The target is a PqqD family protein from Mucilaginibacter.

Target sequence: MEPFLLNVGKRTYKVIPSVTNQTTFSVINYSSFYTIARLTEGYWEIVEHRFGDHSIPLQEIGRHIEEHCKLS

Starting nanobody, numbered sequentially along the chain: EVQLVESGGGTVQPGGSLRLSCEVSGTTFSKWVTGWDRQAPGKQRELVATILIGGPIVYADSVKGRFAISRDKDKNTVYLEMNNLKPEDTAVYYCDVFRDGDGDDPAEASWGQGTQVTVSS

The predicted pose of the binder on its target:
């Protein structure tokens, strides 16, 4: 799956799926990098955060990923 | 309109080195997150390296210590130096740029056509 953009709130995020068959995604805003993981439907956690503000609308970003990638 | 041209790909033996270049035109370079993704045959596209606004650099775990990303603002060019190449690095490498929205300007992203890197096994 190709990388894609999500608009959530006032911010835009670039989302890159993991190379593995895991439910992990790299999420980049212009100043910060996150690795997030889907633990179960509708519930996401931050696995790694680098640089910048560490506060993001995690569960809303997760919902948009589920819709874009058609995860169930 | 933002345009990207990747170059520097090719075929090398395991342990070899390549330097990829991505020339970016049509924009001011300082507001863009720049980086490289790759896609191996039959696999999903994956992050390789990214330079964030302000200069912080992120690498995929699989390339840490072997690859180095940089950029030259005067040439509007992003580079990826690849060392100690392995067959698993065989892929099409895409330069990418991304800018968050800014008042009247929407967020924008662009990818190049890709440059093939082949590491013979």
């Amino acid at each position: 799956m190709e990388p894609f953009l999500l608009n959530v709130g006032k911010r835009t995020y670039k989302v890159i799926p993991s190379v593995t068959n895991q439910t992990t995604f790299s999420v980049i805003n212009y100043s910060s990098f996150y690795t997030i993981a889907r633990l179960t439907e509708g519930y996401w956690e931050i696995v790694e955060h680098r640089f910048g503000d560490h506060s993001i609308p995690l569960q809303e970003i997760g919902r948009h990923i589920e819709e874009h990638c058609k995860l169930s | 309109e933002v345009q990207l041209v990747e170059s520097g790909g090719g075929t090398v033996q395991p342990g070899g080195s390549l330097r990829l270049s991505c020339e970016v035109s049509g924009t001011t370079f300082s507001k863009w997150v720049t980086g490289w993704d790759r896609q191996a045959p039959g696999k999903q596209r994956e992050l390789v390296a990214t330079i964030l606004i302000g200069g912080p650099i992120v690498y995929a775990d699989s390339v840490k210590g072997r690859f180095a990303i940089s950029r030259d603002k005067d040439k509007n060019t992003v580079y990826l130096e690849m060392n100690n190449l392995k067959p698993e690095d065989t892929a099409v490498y895409y330069c990418d740029v991304f800018r968050d929205g800014d008042g009247d300007d929407p967020a924008e992203a662009s990818w190049g056509q890709g440059t093939q890197v082949t590491v013979s096994s």

Every structure and change in binding described here was predicted by computation, not measured.

With L52→R + E108→I, predicted binding to the target got worse. The binder's L52, in CDR2, had rested against target S31, S32 and F51, while E108 in CDR3 only grazed target L5. The variant could not be placed with confidence. A charged arginine may suit the surface around F51 poorly, though either mutation could have been responsible.

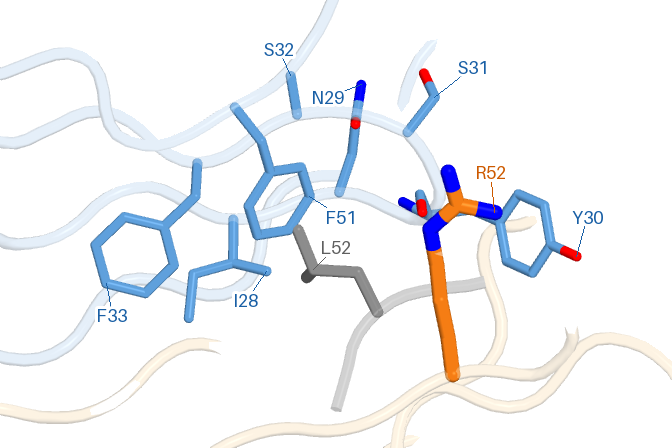
L52→R near target S31, S32 and F51, with the old side chain gray, the new one orange and target residues blue. Only one of the repeated predictions is pictured each time, with dashes for its possible hydrogen bonds; the description keeps to bonds found in a majority of the models.

Once P56→V + D100→Q was introduced, the modelled interaction weakened. P56 in CDR2 had touched target F51, and D100 in CDR3 had formed a salt bridge with target R11 and hydrogen bonds to T12. No reliable pose emerged. Glutamine can hydrogen-bond but lacks the charge to pair with arginine, one plausible cost.

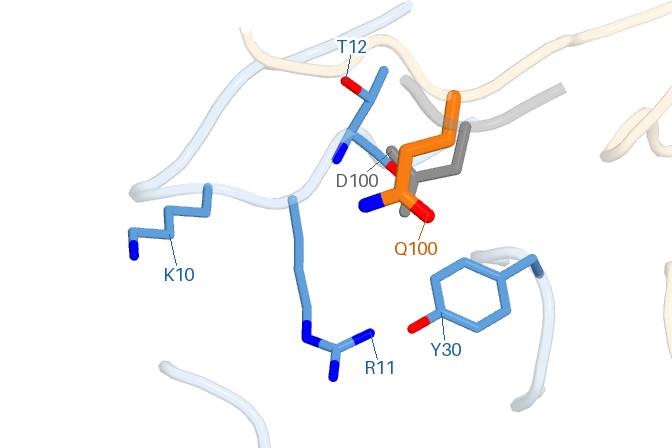
D100→Q near target R11 and T12.

For V58→L + F98→L, the predicted verdict was an impaired binder. V58 in CDR2 had packed against target F33 and F51, and F98 in CDR3 against target L5, T12, K14 and N29. The binding geometry became uncertain. Both positions stayed hydrophobic, suggesting that shape mattered at one or both.

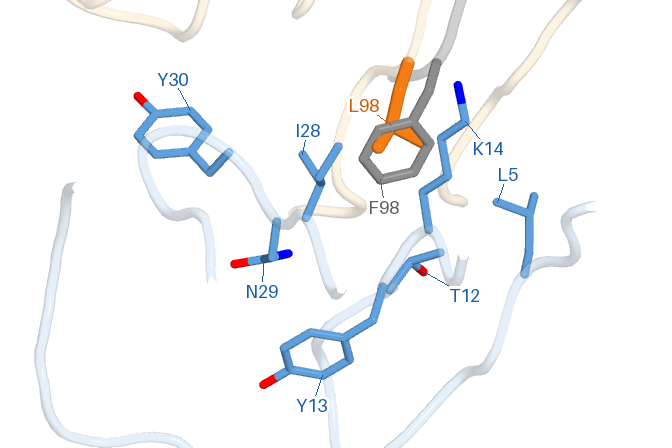
F98→L among target L5, T12, K14 and N29.

The predicted affinity of L52→M + V58→F was compromised. Both original side chains had touched target F51, and their replacements gave no trustworthy complex. A longer methionine and a bulkier phenylalanine may have crowded this shared patch.

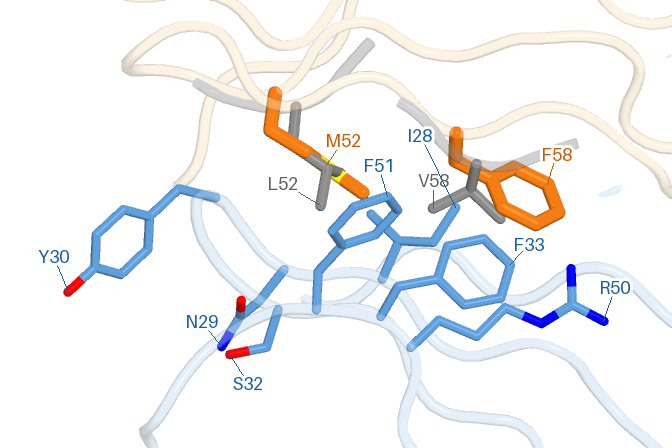
L52→M + V58→F near target S32, F33 and F51.

What P56→W + F98→Y produced was weaker computed binding, with no dependable pose. Tryptophan demanded far more room than proline beside target F51, and tyrosine added a hydroxyl to the ring that had lain against target L5, T12 and K14. Either could have disturbed the fit.

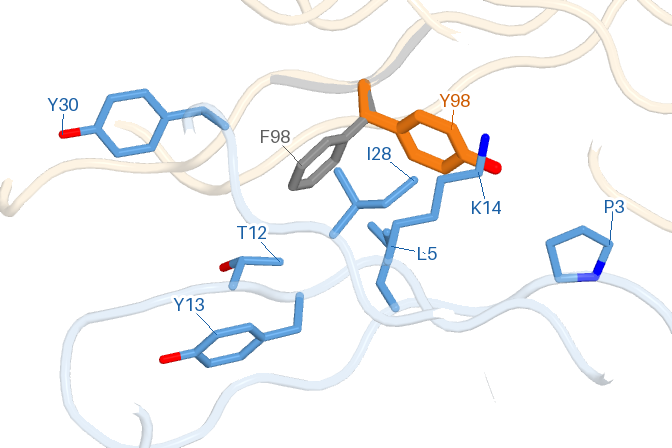
F98→Y, laid onto the earlier design's pose, near target L5, T12 and K14.

When it came to L52→M + D100→W, predicted binding got worse. Tryptophan could not reproduce the aspartate's salt bridge with target R11. However, the new contacts were unresolved, and methionine at binder position 52 had already appeared in a weaker variant, so the cause remained open.

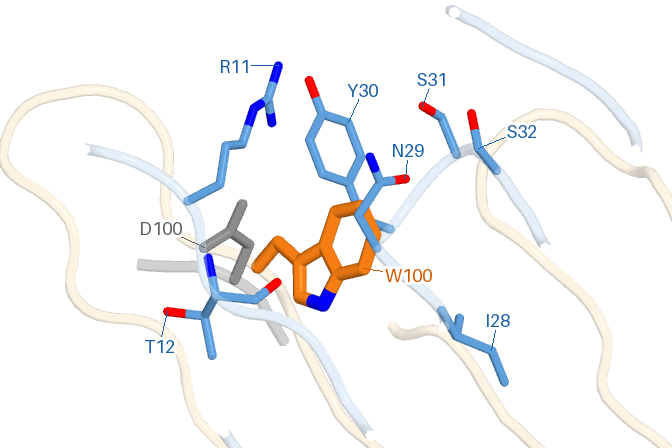
D100→W, laid onto the earlier design's pose, near target R11, T12 and Y30.

With D96→S + F98→R in place, the computed interaction weakened. D96 in CDR3 had formed a salt bridge with target K14, which F98 also touched. No convincing pose was found. Removing an acid and adding a positive charge beside that lysine probably worked against the pairing.

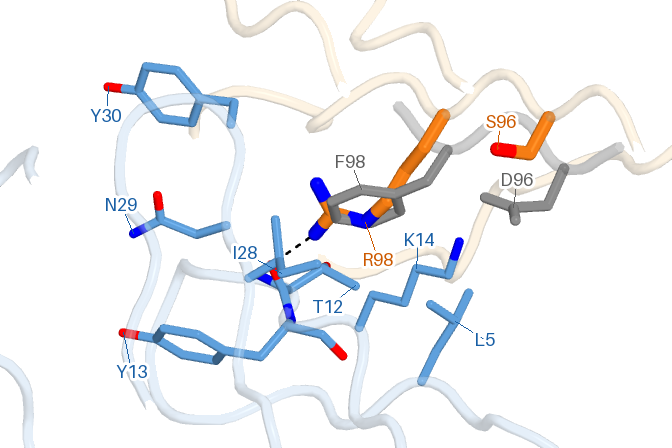
D96→S + F98→R around target L5, T12 and K14.

I53→Y was judged an equivalent binder in the prediction, so the starting sequence remained the working design. Both isoleucine and tyrosine at this CDR2 position packed against target Y30 and made a backbone-to-backbone hydrogen bond with it. Such a bond needs no particular side chain, which may explain the tolerance.

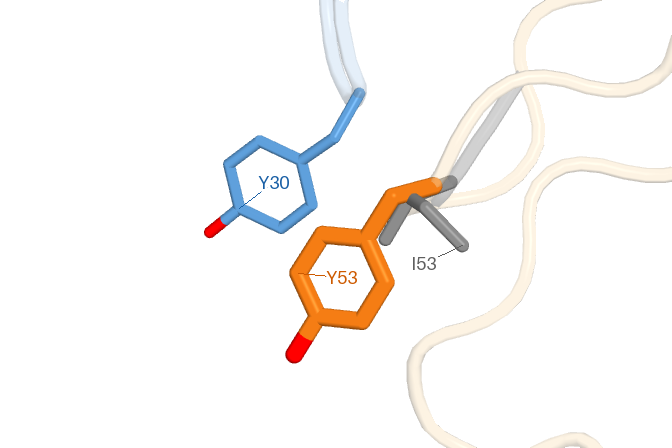
I53→Y beside target Y30.

Predicted affinity for P56→N + D96→E was improved, and this variant became the working design. N56 still touched target F51. E96 kept the salt bridge to target K14 and now also packed against it, plausibly thanks to its extra methylene. Framework residues Q44, R45 and T50 gained contacts with target M1, E2 and I28, respectively, while some others lapsed, including binder F98 with target N29. Neither mutation could be credited alone.

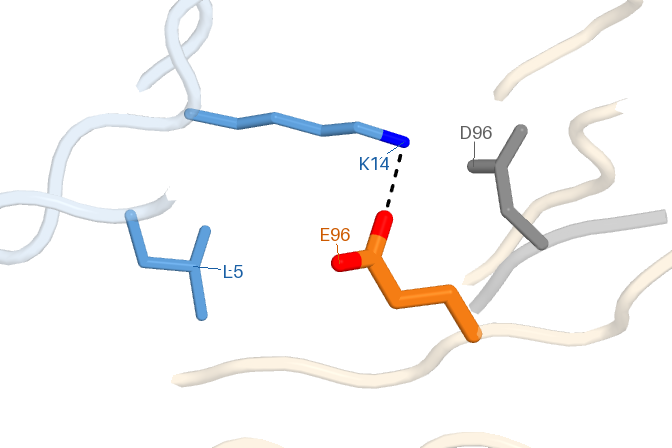
D96→E near target L5 and K14.

G101→P produced weaker predicted binding. The CDR3 glycine had made a backbone-to-backbone hydrogen bond with target K10, whereas proline merely brushed T12. Binder R99 also lost its backbone bond to target T12. Proline has no amide hydrogen and restricts the backbone, so it probably disrupted the loop's alignment with the target.

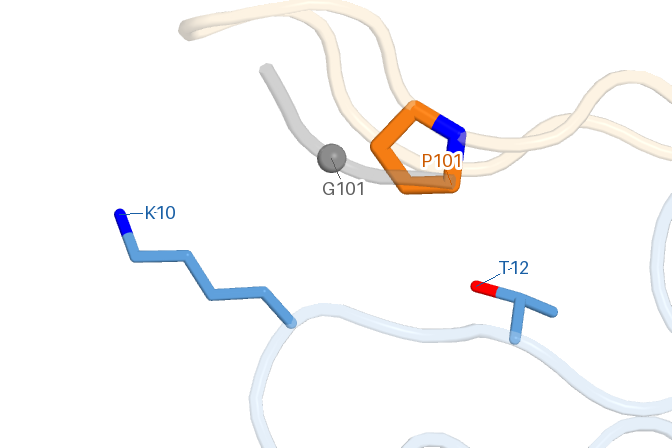
G101→P near target K10 and T12.

As for I53→V + I57→R, modelled binding got better, and both mutations joined the working design. V53 kept the backbone bond and packing with target Y30 but no longer reached S31. Binder position 57, in CDR2, only skimmed target R50 and F51 before and after. Framework R45 gained a hydrogen bond to the backbone of target P3, but the mutated residues' own contacts did not explain the improvement.

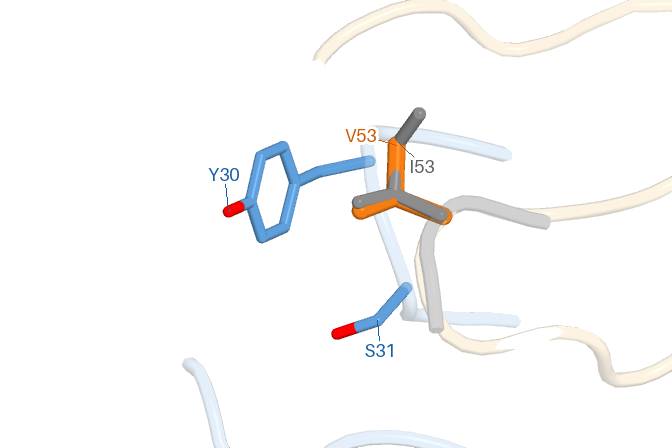
I53→V beside target Y30 and S31.

Once K31→R + F98→I was introduced, the predicted interaction weakened. Binder position 31, in CDR1, stayed at the fringe of target Y30. I98 retained contact with target T12 and K14 but lost L5, suggesting that it could not span the surface the ring had covered. Binder R45 also lost a salt bridge to target E2, and binder T50 and L52 lost touch with target I28.

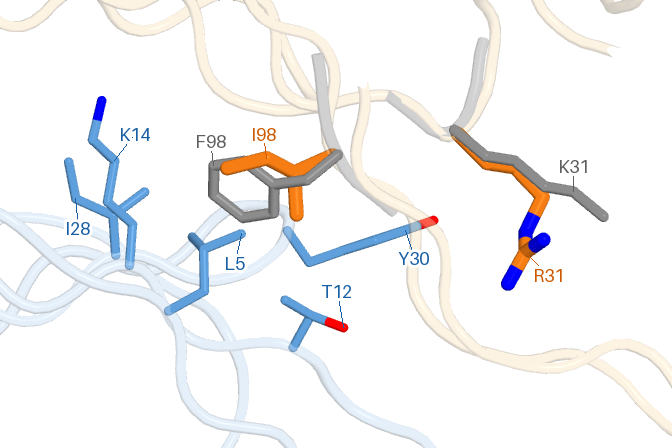
K31→R + F98→I with target L5, T12, K14 and Y30.

The computed verdict on L52→P + V53→N was an equivalent binder, and the pair was not kept. P52 maintained packing with target I28 and F51 while exchanging S31 for Y30. N53 still packed on target Y30 and hydrogen-bonded to its backbone. A compact nonpolar residue thus seemed acceptable at 52, at least in this combination.

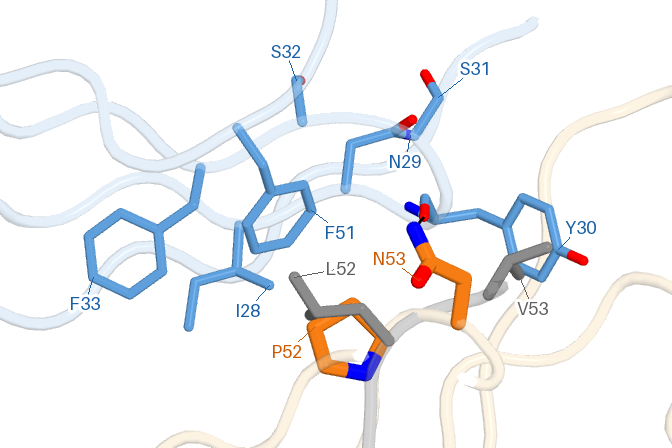
L52→P + V53→N near target I28, Y30 and F51.

Predicted affinity for E96→D + D100→I was severely compromised, and the pose shifted. D96 kept the salt bridge to target K14 without the glutamate's packing, and framework D37 lost its own bridge to that lysine. I100 lay against target N29 and Y30, giving up the salt bridge to R11 and hydrogen bonds to T12 and N29. Losing this polar anchor probably mattered, although undoing the earlier mutation at 96 may have contributed.

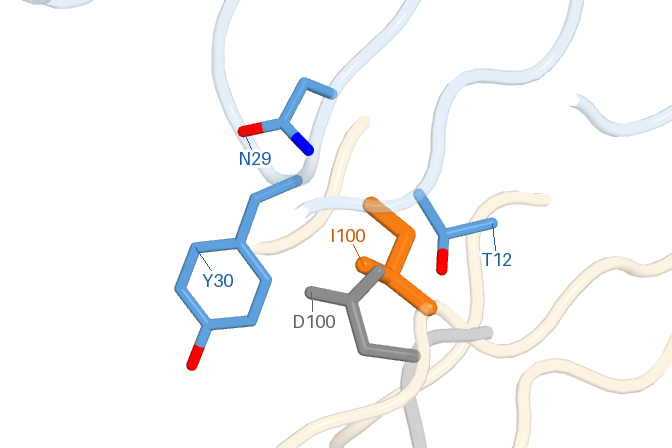
D100→I near target T12, N29 and Y30, with the old binder laid onto the new pose.

L52→Y + G101→S produced far weaker modelled binding. L52 had fitted against target I28, S31 and F51, and G101 had bonded to the backbone of target K10. The variant had no credible placement. Tyrosine may have been too large, or serine may have disfavored a loop shape that glycine allowed.

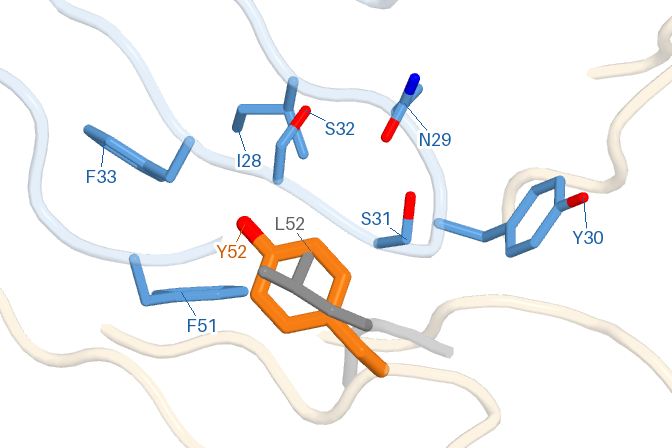
L52→Y among target I28, S31 and F51.

In the case of R57→K + R99→K, predicted binding stayed about where it was, and the working design was unchanged. K57 remained peripheral, and K99 preserved the backbone hydrogen bond to target T12. Both swaps conserved charge at positions where the side chains appeared to do little. Binder R45 lost polar contacts with target E2 and P3 at no clear cost.

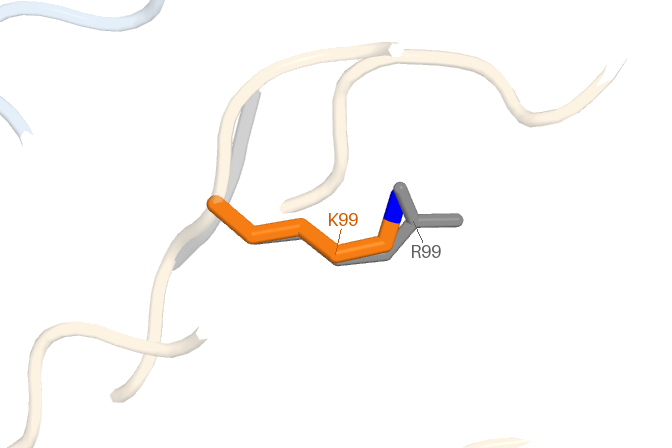
R99→K, with no target residue close enough to be drawn.

When G101→P was introduced again, now into the working design carrying V53 and R57, the computed interaction weakened sharply. The backbone bond to target K10 again vanished, leaving only glancing contact with K10 and T12. Seeing this in two backgrounds strengthened the inference that the loop needed glycine's amide hydrogen or its flexibility.

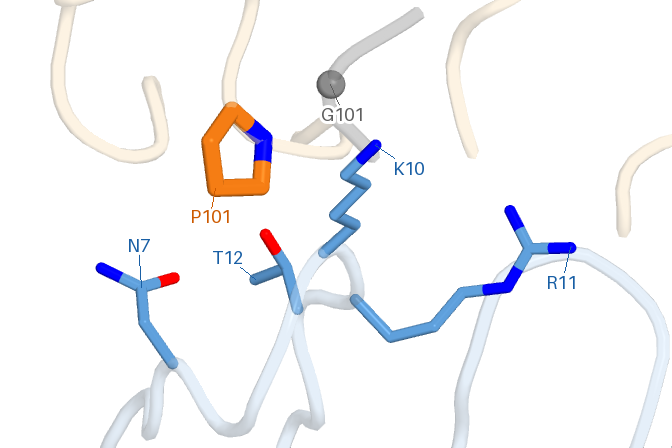
G101→P near target K10, R11 and T12.

For G54→Y, the predicted verdict was an improved binder, and it became the working design. The CDR2 glycine had made no consistent contact, whereas tyrosine packed against target Y30 and S31. Binder L52 gained target S32, while binder T50 and L52 lost I28 and binder D100 lost its bond to N29. The ring presumably covered enough unused surface to outweigh those losses.

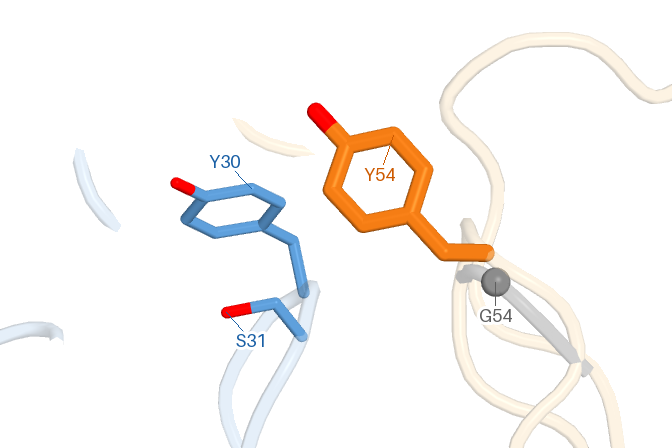
G54→Y beside target Y30 and S31.

This was the best design overall, carrying I53→V + G54→Y + P56→N + I57→R + D96→E. It was predicted to bind far better than the start, with moderate confidence in the modelled interface.

Final sequence: EVQLVESGGGTVQPGGSLRLSCEVSGTTFSKWVTGWDRQAPGKQRELVATILVYGNRVYADSVKGRFAISRDKDKNTVYLEMNNLKPEDTAVYYCEVFRDGDGDDPAEASWGQGTQVTVSS

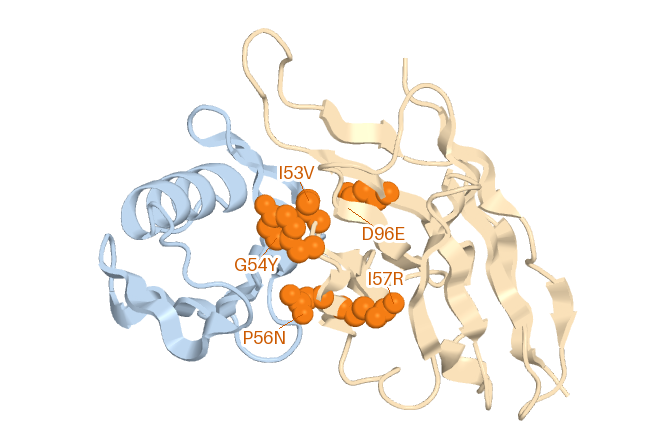
The whole final complex, with the target pale blue, the binder pale orange and side chains that differ from the start as orange spheres.

The predictions favor a binder whose CDR3 meets the target's K10 to K14 stretch with both charge and backbone complementarity. That means acids at binder 37 and 96 for target K14, with glutamate at 96 in the best design, and aspartate at 100 for target R11 and T12. They also favor phenylalanine at 98 across target L5, T12 and K14, and glycine at 101 for the backbone bond to K10.

In CDR2, they favor a modest nonpolar side chain at binder 52 and valine at 58 against the target's F51 and F33 patch, with tyrosine at 54 covering Y30 and S31. Position 53 accepted varied side chains while keeping a hydrogen bond to the backbone of target Y30.

The clearest thing to avoid is proline at binder 101. Variants that removed the acid at 96 or 100, replaced F98, or enlarged 52 or 58 were also all predicted to bind worse, though each carried a second mutation, making those warnings less certain.